# Side-chain swaps in a nanobody against a HEPN domain protein

The target is a HEPN domain-containing protein from Thermanaerothrix, possibly a single domain of it.

Target sequence: MAFTPSTRAAIERELAQAEKARQAGNEGRARVCARRAVGLALRAFWDKDDLPQSSSVIPLLERLCEDPTLPETLRHTANHFLIRVTPDFRLPIEADLLAEARWLITELERLQKESTDENQTG

Starting nanobody: QVQLVESGGGLVQAGGSLRLSCAASGRTSSIKIMGWFRQAPGKERDIVAAIRLNTGRIYYADSVKGRFTISRDNAKNTVYLQMNSLKPEDTAVYYCNAYLPNPYNARYEQSWGQGTQVTVSS

Predicted starting complex, target first:
């Protein structure tokens, strides 16, 4: 099953807040909100793995990068995102941080649908 | 807390077949992912195949797709790698690997076997 409606709504709320923060010139908040949106997607992606209740987003991103069952493109993009959301706000954060967050979230949902949807349409 | 013992390696002619086994002992019910990696002389260790046990998602490296098959016998806590149509470039030390929950965060803990040599002669 893909993300629940409540999870999807929470993700979109964080992405909207990230966009609003960037438009207001608040790059720190934009980065935080983008990171939170990806964290929500990661927790939904692994909801069957009995994750610790209070796992922060950074270990979740690291788990994504380390998972050998995931495509290389996803793992590389996750690592690229991880580097830019860890705590050194001196690195340039461009508009595509939000695009990367959206791509990661979309790809995670796609992979989860593939694992639960048997493609057996006749 | 998990021990992994590989077997089944050896010398085989190109075009032949081998079946590797990895017997897990200890806290085997905690394992989330099992896989096979290989390391040829002078090269880095590369993923060969992996299986996520709670979803059944299987990943194969492109170089082995269609030739290698990963499987698990849950009753014996054993993972297999059936290797068909072997080529000299498949020559490597093959390692079994298991990913377990870290009790404190979302990261995996990894356990590795000692490795088993596979040599494919031309």
């Amino acid at each position: 099953m893909a993300f629940t409606p409540s999870t999807r709504a929470a993700i979109e709320r964080e992405l909207a807040q990230a966009e609003k923060a960037r438009q207001a010139g608040n790059e720190g908040r934009a980065r935080v909100c983008a990171r939170r949106a990806v964290g929500l997607a990661l927790r939904a992606f692994w909801d069957k793995d009995d994750l610790p209740q209070s796992s922060s987003v950074i270990p979740l991103l690291e788990r994504l990068c380390e998972d050998p069952t995931l495509p290389e493109t996803l793992r590389h993009t996750a690592n690229h995102f991880l580097i830019r959301v860890t705590p050194d706000f001196r690195l340039p954060i461009e508009a595509d941080l939000l695009a990367e967050a959206r791509w990661l979230i979309t790809e995670l949902e796609r992979l989860q649908k593939e694992s639960t949807d048997e493609n057996q349409t006749g | 807390q998990v021990q992994l013992v590989e077997s089944g390696g050896g010398l085989v002619q190109a075009g032949g077949s081998l079946r590797l086994s990895c017997a897990a002992s200890g806290r085997t019910s905690s394992i989330k992912i099992m896989g096979w990696f290989r390391q040829a002389p002078g090269k880095e260790r590369d993923i060969v195949a992996a299986i996520r046990l709670n979803t059944g998602r299987i990943y194969y490296a492109d170089s082995v797709k269609g030739r290698f098959t990963i499987s698990r016998d849950n009753a014996k806590n054993t993972v297999y790698l059936q290797m068909n149509s072997l080529k000299p470039e498949d020559t490597a030390v093959y390692y079994c690997n298991a990913y377990l929950p870290n009790p404190y965060n979302a990261r995996y803990e990894q356990s590795w076997g000692q490795g088993t040599q596979v040599t494919v002669s031309s």

The site combines a target helix bearing P59, R63 and E66 with two loop stretches, W46 to D50 and D67 to L70. Numbering is sequential along each chain, without an antibody scheme. All structures and binding changes here are computed, not measured. Each round starts from the template, the best design so far.

## Round 1: Y108G

The binder's Y108, in CDR3, lies against the target's R63 and D67. Where Y108G is made, predicted affinity drops sharply. No reliable pose emerges, plausibly because glycine leaves nothing to fill the ring's place.

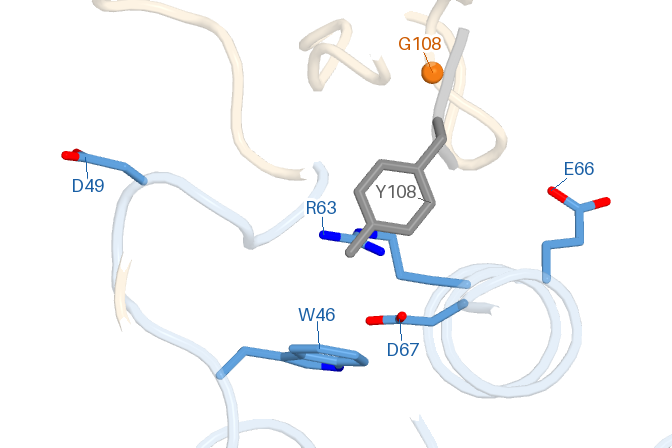
Y108G near R63 and D67, with the old side chain gray, the new residue orange and target residues blue. The close-ups each come from a single predicted structure, whose polar contacts are dashed; the text goes by what most predictions agree on, which may be fewer bonds.

## Round 2: Y108E

Glutamate replaces the same ring beside the target's R63 and D67. If the binder takes on Y108E, engagement will likely be severely impaired. Its placement is uncertain, but nearby target acids may repel the carboxylate, compounding the loss of packing.

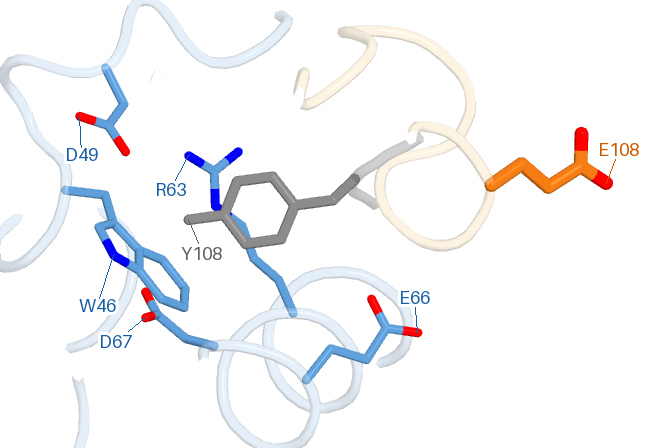
Y108E laid onto the earlier pose, near target R63, E66 and D67.

## Round 3: Y108R

Next, arginine takes the tyrosine's place against R63 and D67. The Y108R variant's modelled binding underperforms the template. R108 forms salt bridges with the target's D50 and D67 but packs beside the like-charged R63, which may offset them.

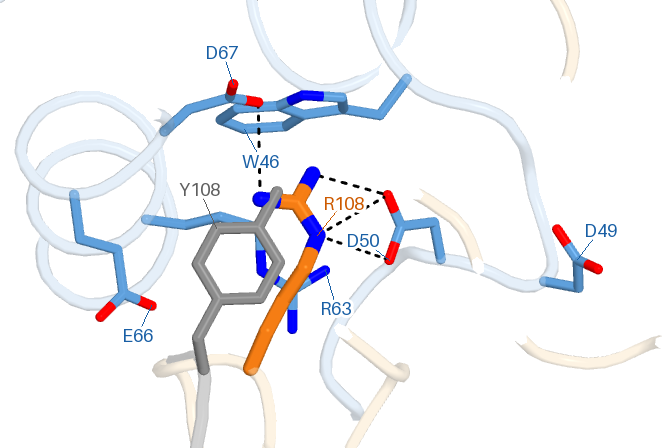
Y108R among target D50, R63 and D67.

## Round 4: R52L and R57V

In CDR2, R52 rests on the target's W46 and pairs with D67, while R57 grazes F45, T69, L70 and S115. With R52L and R57V, computed affinity falls steeply. There is no dependable pose. Losing the salt bridge is a plausible cause, though the swaps cannot be separated.

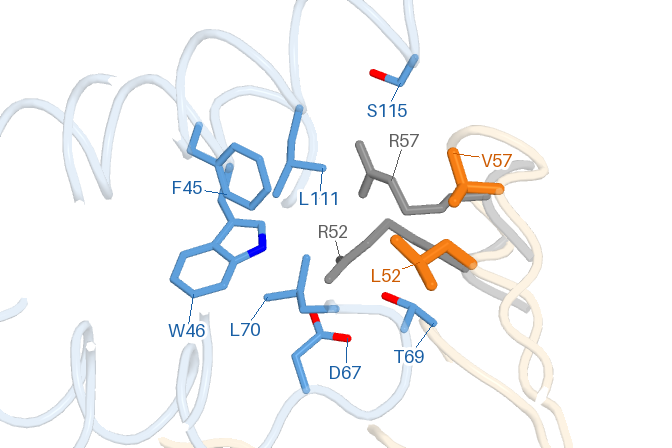
R52L and R57V laid onto the earlier pose, near target F45, W46 and D67.

## Round 5: N105A and Y108L

CDR3's N105 has no steady partner, while Y108 contacts the target's R63 and D67. Together, N105A and Y108L leave the predicted hold looser. L108 keeps R63 and gains a backbone hydrogen bond to E66 but loses D67, and the binder's A106 loses its bond to R63. Leucine may be an incomplete substitute for the ring, although A105, brushing target P52, could contribute.

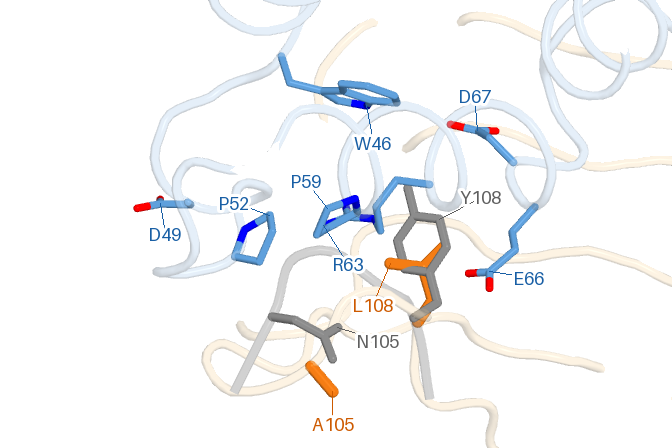
N105A and Y108L with target P52, R63 and E66.

## Round 6: A50W and Y59S

CDR2's A50 and Y59 sit against the target's P68 and T69, respectively. When A50W and Y59S are introduced, the modelled complex is much weaker. With no trustworthy pose, crowding by tryptophan and lost tyrosine packing both remain possible.

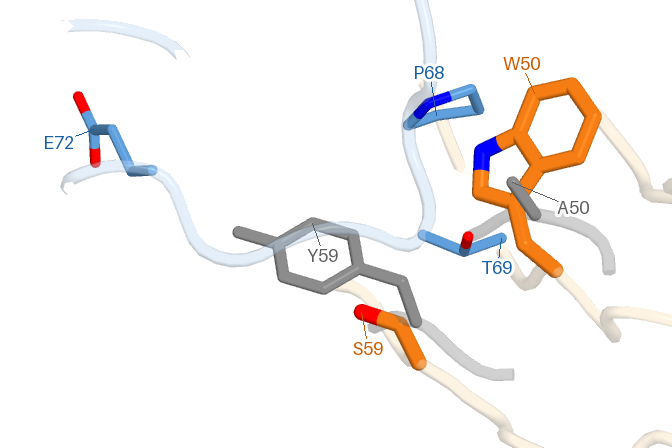
A50W and Y59S beside target P68 and T69.

## Round 7: Y99W

Y99, in CDR3, also leans on the target's P68. Where Y99W is made, predicted affinity is essentially preserved, and the template keeps tyrosine. W99 retains P68 and reaches E66, suggesting that either aromatic ring serves.

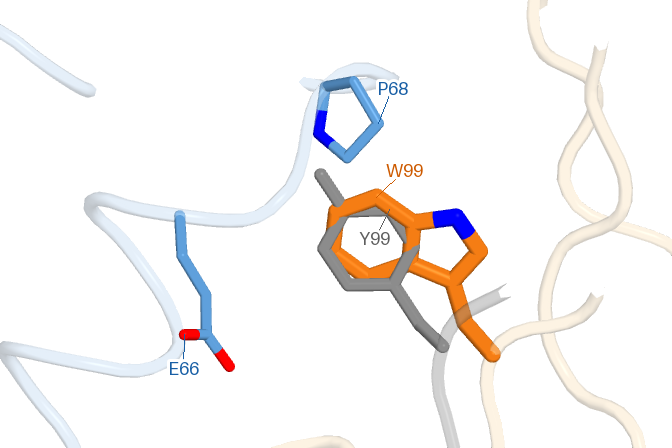
Y99W beside target E66 and P68.

## Round 8: Y108N

A small amide replaces the binder's Y108 against target R63 and D67. With Y108N, engagement is expected to be impaired. The pose is unresolved, but asparagine probably offers too little packing surface.

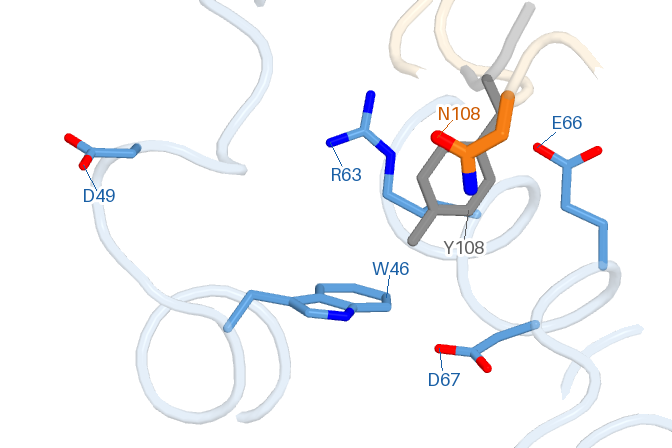
Y108N near target R63 and D67.

## Round 9: R57Q and R107A

The binder's R57 skims the target around T69, while CDR3's R107 packs and forms a salt bridge with E66. The R57Q and R107A variant underperforms the template in predicted binding. No clear pose results. Removing positive charges may be costly against so acidic a site.

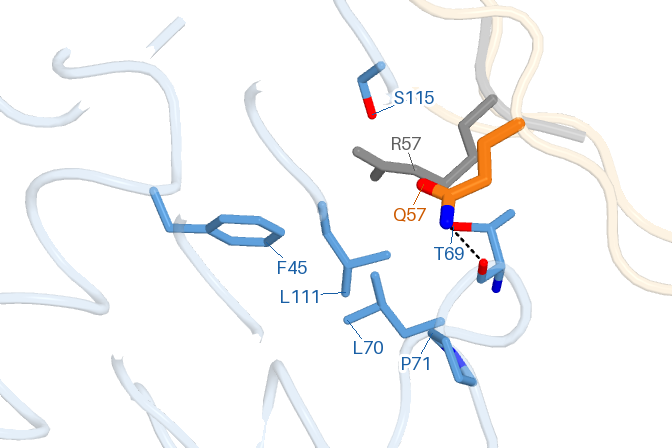
R57Q near target F45, T69 and L70.

## Round 10: N54S

N54, in CDR2, only brushes the target's D49. With N54S, computed affinity rises, and this variant becomes the template. S54 hydrogen-bonds to target D47, perhaps because its short hydroxyl fits the acidic loop better. The binder's K32 and T55 gain packing against D49 and S115, respectively, while R107 loses its packing against E66.

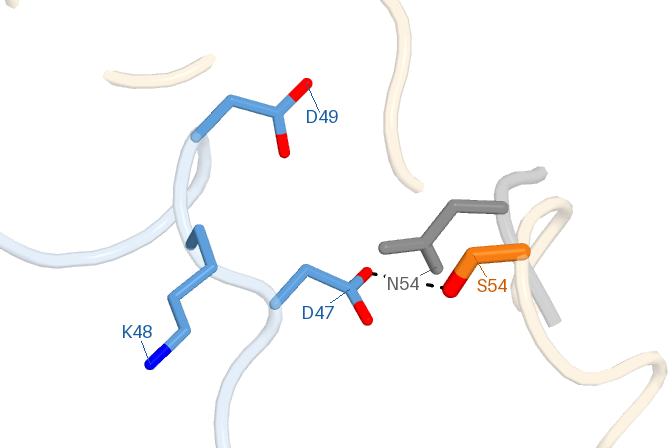
N54S beside target D47, K48 and D49.

## Round 11: Y59G and L100T

In this template Y59 rests on the target's P68, and CDR3's L100 has no lasting target contact. Y59G and L100T leave the predicted hold tighter, and both are carried forward. G59 only grazes P68 and T69, and T100 still lacks a partner. At target E66, the binder's R107 regains packing and Y108 trades packing for a backbone hydrogen bond. The loops may settle differently, but neither swap alone can be credited.

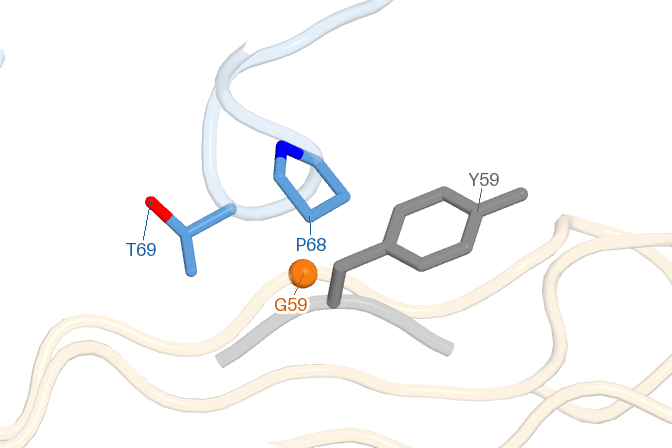
Y59G near target P68 and T69.

## Round 12: K32V

CDR1's K32 now forms a salt bridge with the target's D49, hydrogen-bonds to its backbone and lies against D50. When K32V is introduced, the modelled complex is weaker. Valine keeps none of these contacts, presumably lacking both reach and charge.

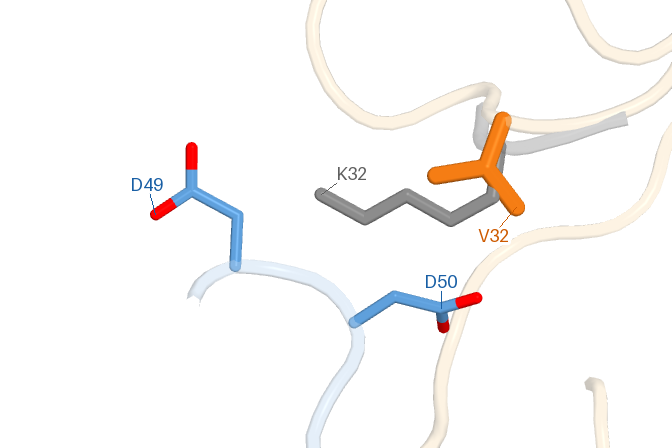
K32V near target D49 and D50.

## Round 13: Y108P

The binder's Y108 now packs against target D50 and R63, hydrogen-bonding to D50 and, through its backbone, to E66. Where Y108P is made, predicted affinity declines. Proline merely brushes R63, probably because it offers neither the long aromatic side chain nor a backbone NH.

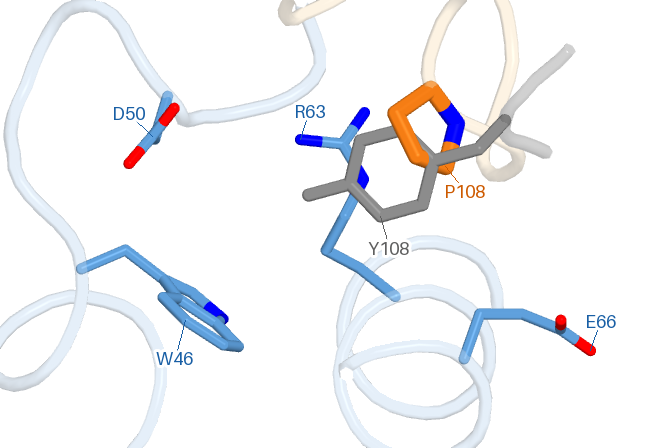
Y108P with target D50, R63 and E66.

## Round 14: I51P

I51, in CDR2, makes only glancing contact with the target's T69. If the binder takes on I51P, engagement is predicted to suffer badly. No convincing pose is found. So faint a contact hardly explains this, but proline may distort the strand carrying the binder's A50 and R52.

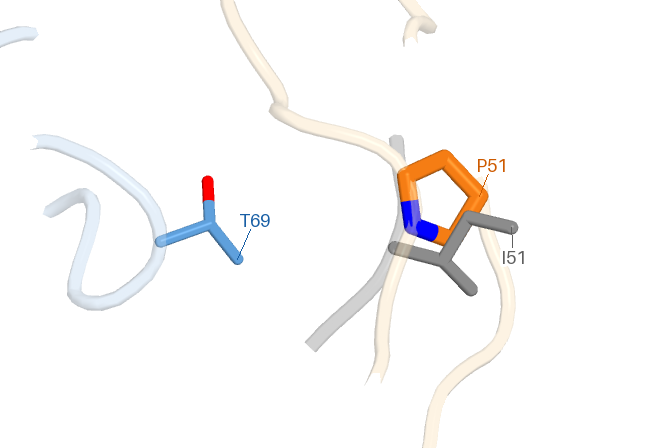
I51P near target T69.

## Round 15: R57T and I58A

CDR2's R57 now pairs with the target's D67, hydrogen-bonds to T69 and lies on L70, while I58 just skims T69. The R57T and I58A variant falls far short of the template in modelled binding. Both new residues only graze the target, and the binder's Y108 loses its bond to D50. The missing arginine is the likelier cause, though it is not tested alone.

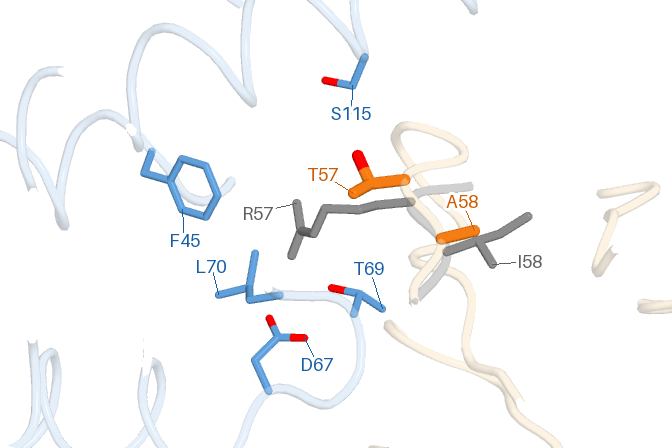
R57T and I58A with target D67, T69 and L70.

## Round 16: I58R

Here the binder's I58, lightly touching target T69, changes alone. With I58R, computed affinity stays about where it was, and the template is unchanged. R58 forms a salt bridge with target E118, perhaps too exposed to solvent to add much.

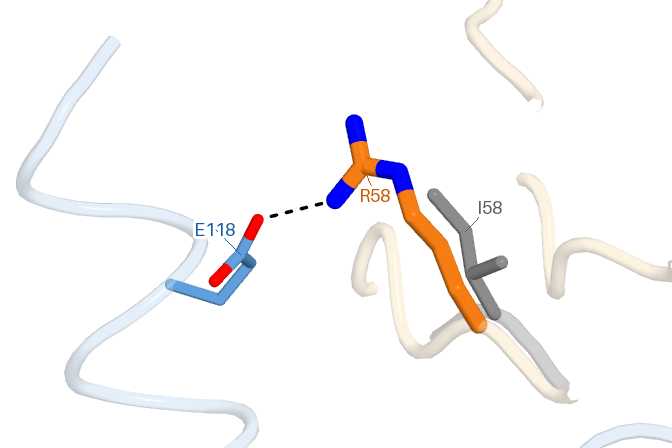
I58R beside target E118.

## Round 17: I33V

CDR1's I33 sits against the target's D67 and P68. I33V leaves the predicted hold tighter and is kept. V33 packs only against P68, while the binder's R57 gains contact with F45. Trimming a methyl group may ease the fit around this loop.

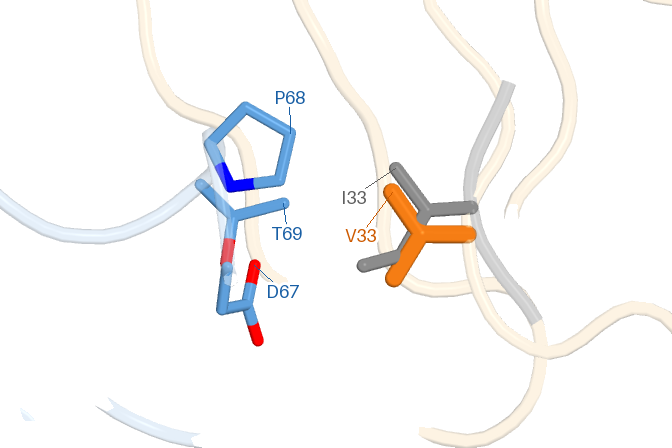
I33V beside target D67, P68 and T69.

## The resulting design

The best design carries I33V, N54S, Y59G and L100T, and is predicted to bind far better than the starting nanobody, in a confidently modelled pose.

Final sequence: QVQLVESGGGLVQAGGSLRLSCAASGRTSSIKVMGWFRQAPGKERDIVAAIRLSTGRIGYADSVKGRFTISRDNAKNTVYLQMNSLKPEDTAVYYCNAYTPNPYNARYEQSWGQGTQVTVSS

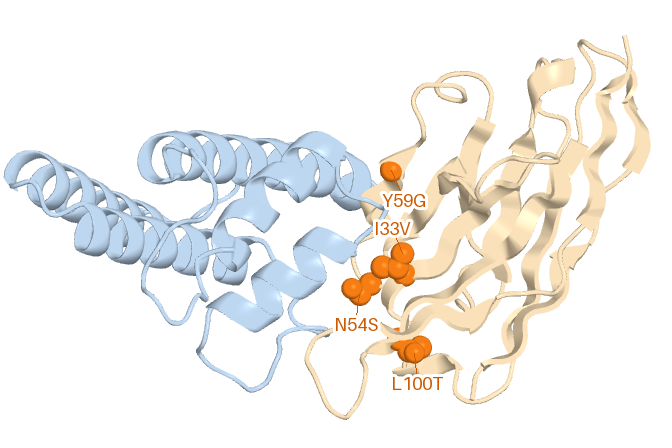
The final complex, with the target pale blue, the binder pale orange and the changed side chains as orange spheres.

## What this target wants

The predictions favor long, positive side chains facing the target's acids: binder R52 against D47, D50 and D67, R57 against D67, R107 against E66, and K32 beside D49 and D50. Extra salt bridges are no guarantee, as arginine at binder positions 58 and 108 shows. At 108, tyrosine is preferred to every replacement tried, probably because it packs against target R63 without repulsion and can hydrogen-bond to D50. At 54, a small hydroxyl suits target D47.

Around the target's P68, the models favor a hydrophobic cradle of binder V33, framework I47, A50 and an aromatic at 99. The ring at 59 appears dispensable, at least alongside L100T. They disfavor shortening the binder's basic residues, glycine or an acid at 108, proline at 51 or 108, and tryptophan at 50 combined with serine at 59.